Designing a minibinder for a bacterial HPr protein

The target is a bacterial HPr family phosphocarrier protein: MVRFEFLIKDPAGLLPEAAGKLVKEAIHCTSKVRIRKGEKSGDAKLIFHVLSLSAKAGDTLELLVEGEKEQEEAARLKEFAEANM

The starting binder is: GEEEEEEEEIRLLRFFIAVIAFNQDLEFMLANLDYALRIARRIKRRGKSKKEIARRLANNFEKAWRRLEKKNGRISDEARRKVERIMRILRQ

Predicted complex (target, then binder):
């Protein structure tokens, strides 16, 4: 299992379009991908779970990647999140 | 309360539909379709006061779905039935 954090930089927070892009990247992973904000967590492949976090600018989110390709898929997700969130 | 939960469910379904309209990604829709069906059922079960909002959600979902269906060759009968059931539930 690989874990990493990223900061929500967008002043408007995690808007539906950005959430949709993150979820799409997670769906293309073969690994299980969970997303967490504090005590709230969910499946990163479900837009409903990601939007329910209500992440705002300055919030730190954690991704947890577990599977056969977890190392390469976590690296890809981290690069994507840092570039697009 | 129950009204806040219903408003949240409507918000989530609205955003799901909006994201499909923008990304037109079949895999995204399929991965979230079962959850969307559960949300549609919960919205309907909570009451009829939001009937016009639910009807508008169904119309928007249908527009996004028809574009996606046109761009994608083979979509399983199971997926088609779920999409149609979501729209039917929201229109009742």
């Amino acid at each position: 299992m690989v874990r990493f954090e990223f900061l929500i930089k967008d002043p408007a927070g995690l808007l539906p379009e950005a959430a949709g892009k993150l979820v799409k990247e997670a769906i293309h992973c073969t690994s299980k991908v969970r997303i967490r904000k504090g005590e709230k967590s969910g499946d990163a492949k479900l837009i409903f779970h990601v939007l329910s976090l209500s992440a705002k600018a300055g919030d730190t989110l954690e991704l947890l990647v577990e599977g056969e390709k977890e190392q390469e898929e976590a690296a890809r997700l981290k690069e994507f999140a840092e570039a697009n969130m | 309360g129950e009204e806040e939960e219903e408003e949240e469910e409507i918000r989530l379904l609205r955003f799901f539909i909006a994201v499909i309209a923008f990304n037109q990604d079949l895999e995204f829709m399929l991965a979230n379709l079962d959850y969307a069906l559960r949300i549609a059922r919960r919205i309907k079960r909570r009451g009829k006061s939001k009937k016009e909002i639910a009807r508008r959600l169904a119309n928007n979902f249908e527009k996004a779905w028809r574009r996606l269906e046109k761009k994608n060759g083979r979509i399983s009968d199971e997926a088609r039935r779920k999409v149609e059931r979501i729209m039917r539930i929201l229109r009742q």

Every structure and binding outcome here is a prediction, not a measurement.

What happens with a swap of E to Y at position 27, where the binder's E27, in helix 2, hydrogen-bonds to the target's H28? Computed binding goes down sharply, and no reliable complex is predicted. A bulky ring may be a poor substitute for the carboxylate beside that histidine.

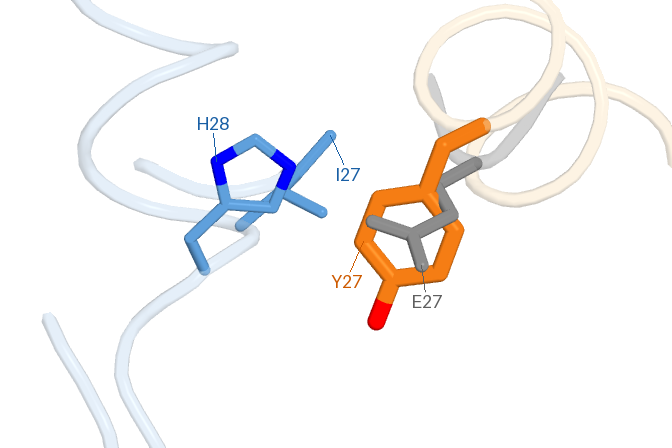
E to Y at position 27 near target I27 and H28, with the old side chain gray, the new one orange and target residues blue. Only one of the repeated predictions is pictured each time, with dashes for its possible hydrogen bonds; only those that persist from model to model count as bonds in the text.

How does the starting design take N to Q at position 32 with Y to S at position 35, both in helix 2? N32 hydrogen-bonds to the target backbone at K45 and I47 and rests against L46, I47 and F48, while Y35 lies against target F48 and H49. Computed binding goes far down. Q32 keeps the hydrogen bonds but leaves F48, and S35 touches only F48. Thinner cover over this patch may be responsible, though the pair cannot show which swap matters.

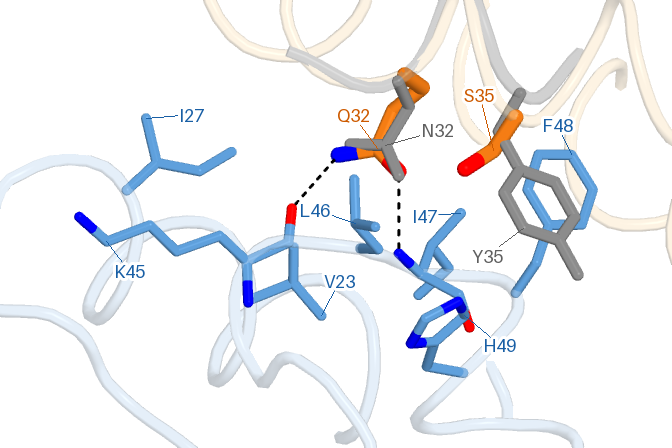
N to Q at position 32 and Y to S at position 35, with target I27 and K45 through H49.

What about N to Q at position 32 alone, changing the same backbone-bonding residue? Computed binding goes up, and this candidate becomes the running best. Q32 keeps both hydrogen bonds and its contact with target L46 and I47, and its longer side chain may reach the backbone more comfortably. The previous loss therefore seems to have depended on the serine at 35.

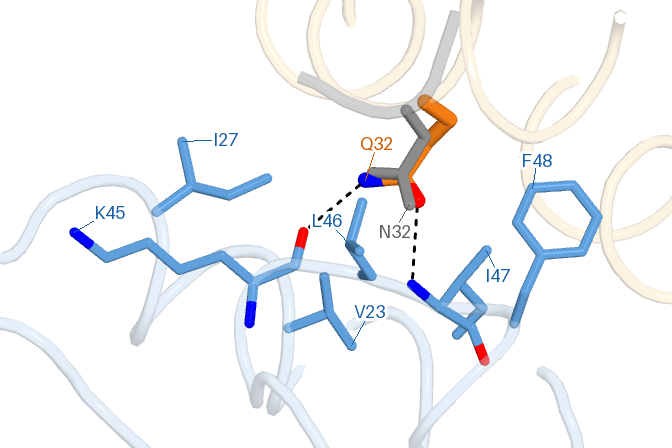
N to Q at position 32, with target V23, I27 and K45 through F48.

What follows from E to M at position 27 with F to Q at position 28? In the running best, E27 touches target I27 and bonds to H28, while F28 sits among target V23, K24, I27 and I47. Computed binding goes down steeply, leaving no trustworthy pose. The candidate gives up both a hydrogen-bonding group and a ring in a largely hydrophobic patch, and either loss could be the cause.

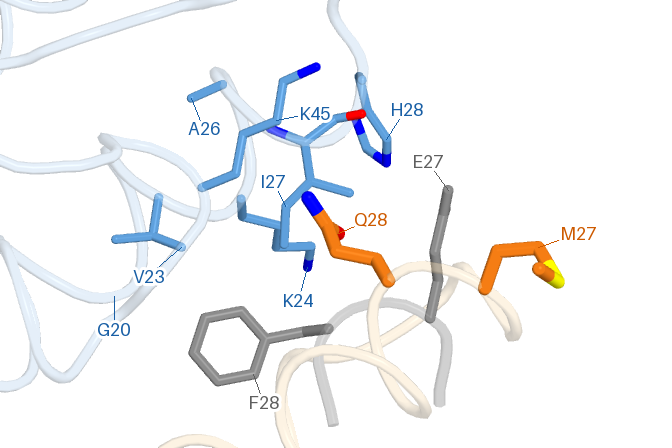
E to M at position 27 and F to Q at position 28, laid onto the earlier design's pose near target V23, K24, I27 and H28.

In helix 1, L13 touches target F48, and F15 touches target P16 and L51. What do L to F at position 13 and F to G at position 15 do together? Computed binding goes up, and both swaps join Q32 in the running best. The new residues only graze those partners, but binder R11 gains a hydrogen bond to target S54, L12 trades F48 for S52, and V19 gains contact with G20. Removing the ring at 15 may let the helix settle better, although neither swap is isolated.

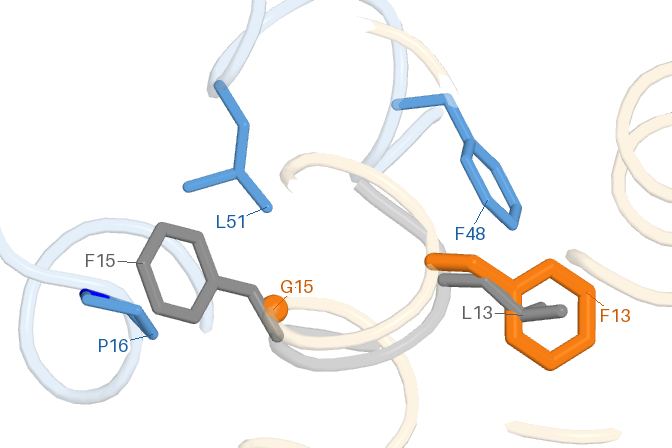
L to F at position 13 and F to G at position 15, with target P16, F48 and L51.

Binder N23, in helix 1, has no lasting target contact. What does N to L at position 23 bring? Computed binding holds level, so the swap is not kept. L23 reaches target G20, and binder F22 reaches K21, but binder F28 loses G20 and K24, and R11 loses a bond to the L51 backbone. The gains and losses may cancel.

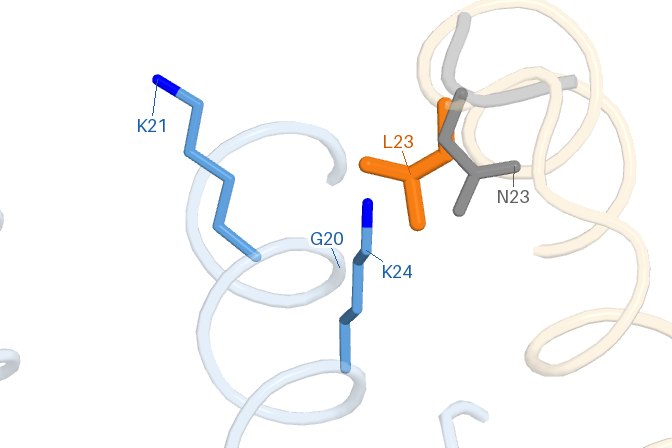
N to L at position 23, with target G20, K21 and K24.

How does A to K at position 18 fare, at another helix 1 site without a consistent target partner? Computed binding is about the same, and A18 stays. The lysine leans on target P16 but forms no salt bridge, so it probably adds little.

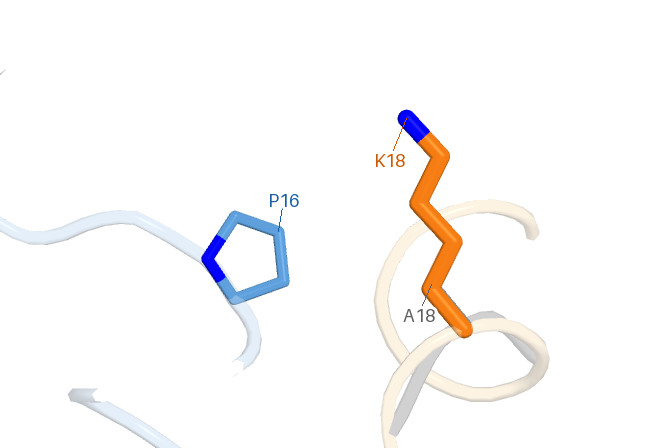
A to K at position 18, beside target P16.

What comes of I to V at position 39 with M to I at position 87? I39, in helix 2, touches target F48, whereas M87, in helix 4, has no regular contact. Computed binding hardly moves, and neither swap is kept. V39 still meets F48 and I87 stays out of the interface, suggesting that a slightly smaller hydrophobic residue suffices at 39.

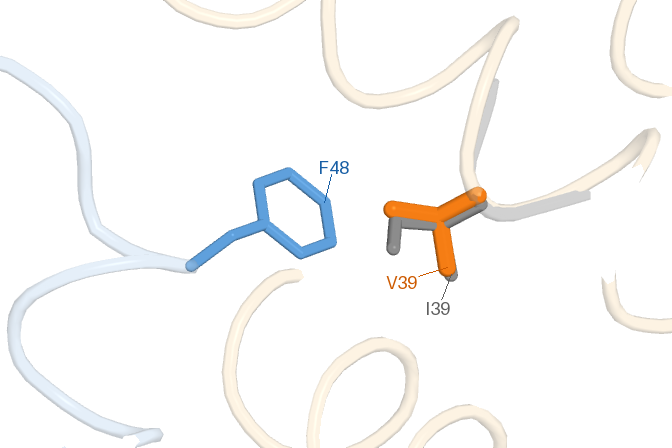
I to V at position 39, beside target F48.

What if N to L at position 23 is paired with Y to S at position 35? N23 has no steady partner, while Y35 now lies against target L46, F48 and H49 and hydrogen-bonds to H49. Computed binding is essentially unchanged, and the running best stands. S35 retains only F48, while L23 meets target G20 and K24, and binder L12 and F13 settle against F48. These contacts may compensate, so the cost of serine at 35 appears to depend on the surrounding design.

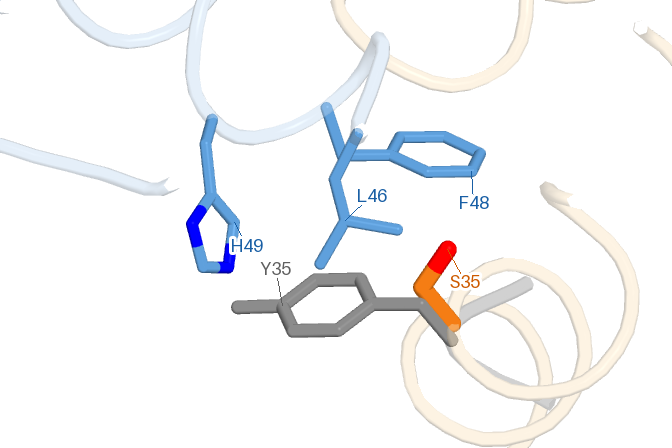
Y to S at position 35, with target L46, F48 and H49.

Q32 bonds to the target backbone at K45 and I47 and touches L46 and I47. What is the effect of Q to L at position 32? Computed binding goes a long way down, and the pose becomes uncertain. Leucine is similar in size but has no amide, so it would probably cover those backbone groups without satisfying them.

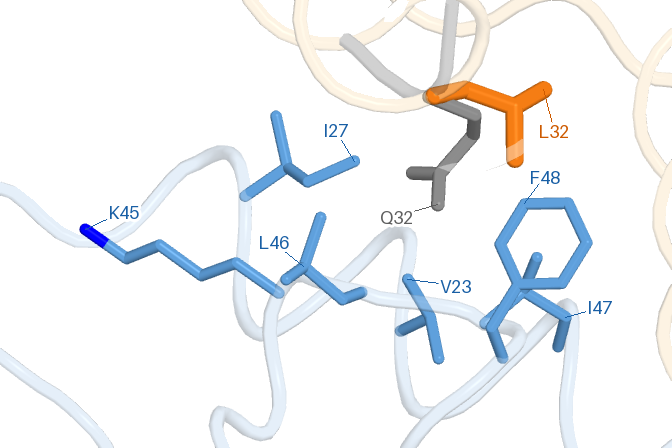
Q to L at position 32, laid onto the earlier design's pose near target K45 through F48.

How do F to L at position 22 and A to F at position 31 play out? F22, in helix 1, touches target E17, and A31, in helix 2, touches target I27. Computed binding stays about where it was, and neither is carried forward. L22 keeps E17, while F31 keeps I27 and adds target K45 and L46. There seems to be room for a ring at 31, but the pair shows no benefit from filling it.

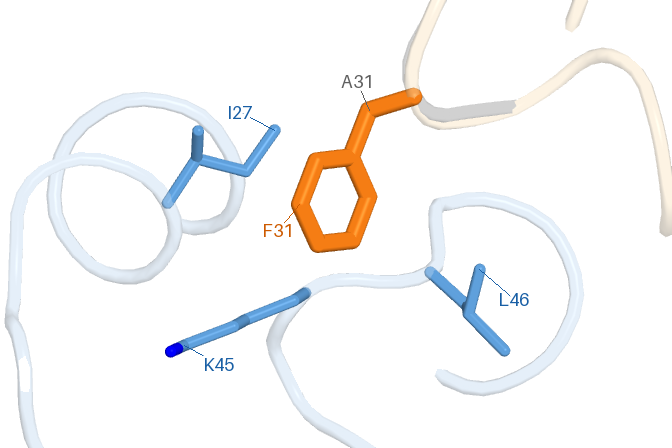
A to F at position 31, with target I27, K45 and L46.

G15 only brushes target P16 and L51. Where does G to R at position 15 lead? Computed binding goes down. R15 makes little contact itself, while binder R11 loses its bond to the target's L51 backbone, V19 loses G20 and F28 loses K24. A large side chain here may nudge the helix out of place, which would fit the earlier gain when F15 was replaced.

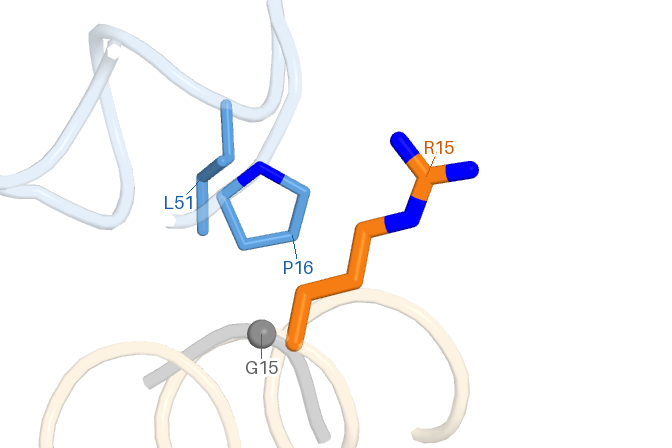
G to R at position 15, with target P16 and L51.

What does Q to F at position 32 do, in place of the amide that bonds to the target's K45 and I47 backbone? Computed binding goes down heavily, with no dependable pose. Like leucine, phenylalanine cannot make those hydrogen bonds, which suggests that hydrophobic bulk is no replacement for them.

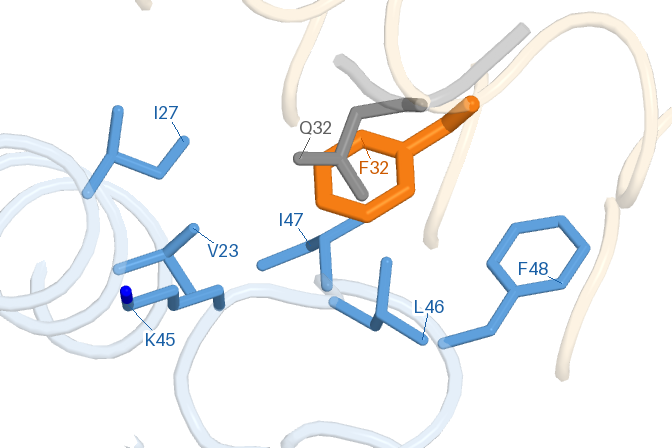
Q to F at position 32, with target V23, I27 and K45 through F48.

What about Y to E at position 35, where the tyrosine covers target L46, F48 and H49 and bonds to H49? Computed binding remains much the same, and Y35 is retained. E35 still touches L46 and F48 and hydrogen-bonds to H49, so a long polar side chain can apparently do the ring's job.

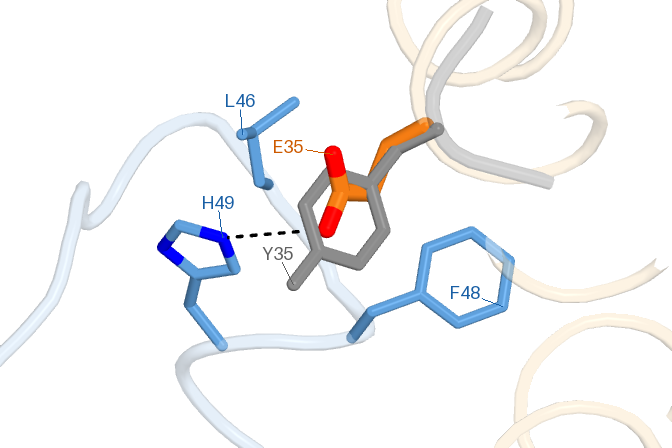
Y to E at position 35, with target L46, F48 and H49.

F16, in helix 1, rests against target I47 and F48. How does F to I at position 16 turn out? Computed binding goes down sharply. I16 touches the same two residues, but binder R11 loses its bond to the L51 backbone, F28 loses G20 and Y35 loses L46. The smaller, branched side chain may fill this hydrophobic site less well and unsettle both helices.

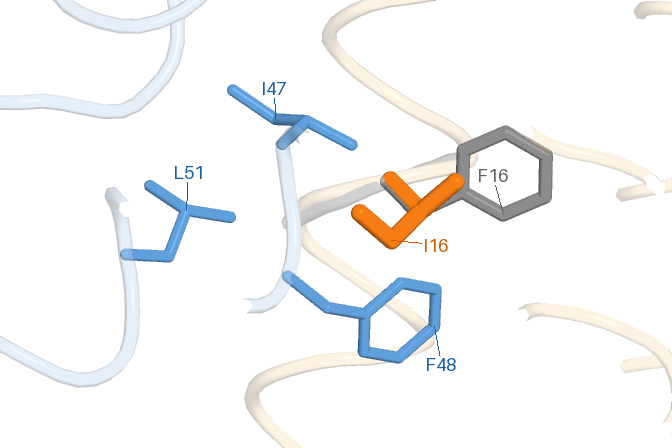
F to I at position 16, with target I47, F48 and L51.

What results from F to I at position 13 with F to L at position 22? F13 skims target F48, and F22 touches target E17. Computed binding shows no real change, so both phenylalanines stay. I13 rests on F48 and L22 keeps E17, suggesting that neither site needs an aromatic ring.

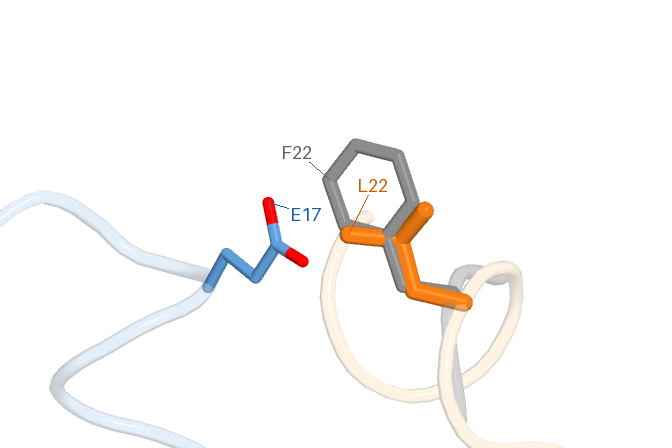
F to L at position 22, beside target E17.

What happens with E to N at position 8 and A to N at position 36? E8, in helix 1, lightly touches target S52 and S54, and A36, in helix 2, sits against target F48. Computed binding goes far down. N8 has no stable contact, N36 still meets F48, and binder Y35 loses target L46. A larger, polar residue pressed against the F48 ring is a plausible cause, but the swap at 8 may also contribute.

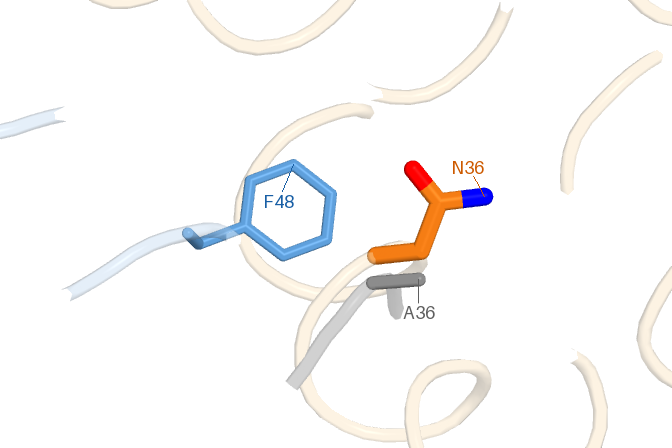
A to N at position 36, beside target F48.

The best design overall carries N to Q at position 32, L to F at position 13 and F to G at position 15. Its computed binding is far above that of the start, and its interface is predicted with confidence.

Its sequence is: GEEEEEEEEIRLFRGFIAVIAFNQDLEFMLAQLDYALRIARRIKRRGKSKKEIARRLANNFEKAWRRLEKKNGRISDEARRKVERIMRILRQ

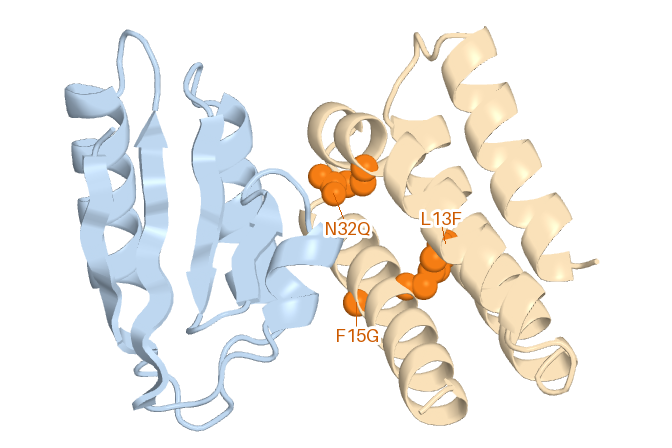
The final complex, with the target pale blue, the binder pale orange and the side chains that differ from the start as orange spheres.

The predictions favor a binder that surrounds the target's I47 and F48 with hydrophobic side chains while hydrogen-bonding to the backbone at K45 and I47. On the binder, that means an amide at 32, with Q preferred to N, and phenylalanine at 16. They also favor keeping F28 against target V23, I27 and I47, a small A36 against F48, and E27 near H28, although 28 and 36 were changed only in pairs. Glycine at 15 appears to leave room for helix 1, whose R11 bonds to target L51 and S54. Binder D25 adds a salt bridge to target K24, though its importance is untested.

Position 35 accepts Y or E, both able to bond to target H49, while serine there is risky. Binder positions 13, 18, 22, 23, 31 and 39 tolerate the alternatives tried, and extra contacts there bring no clear predicted gain. The choices to avoid are hydrophobic residues at 32, isoleucine at 16, arginine at 15, tyrosine at 27, and probably polar replacements at 28 and 36.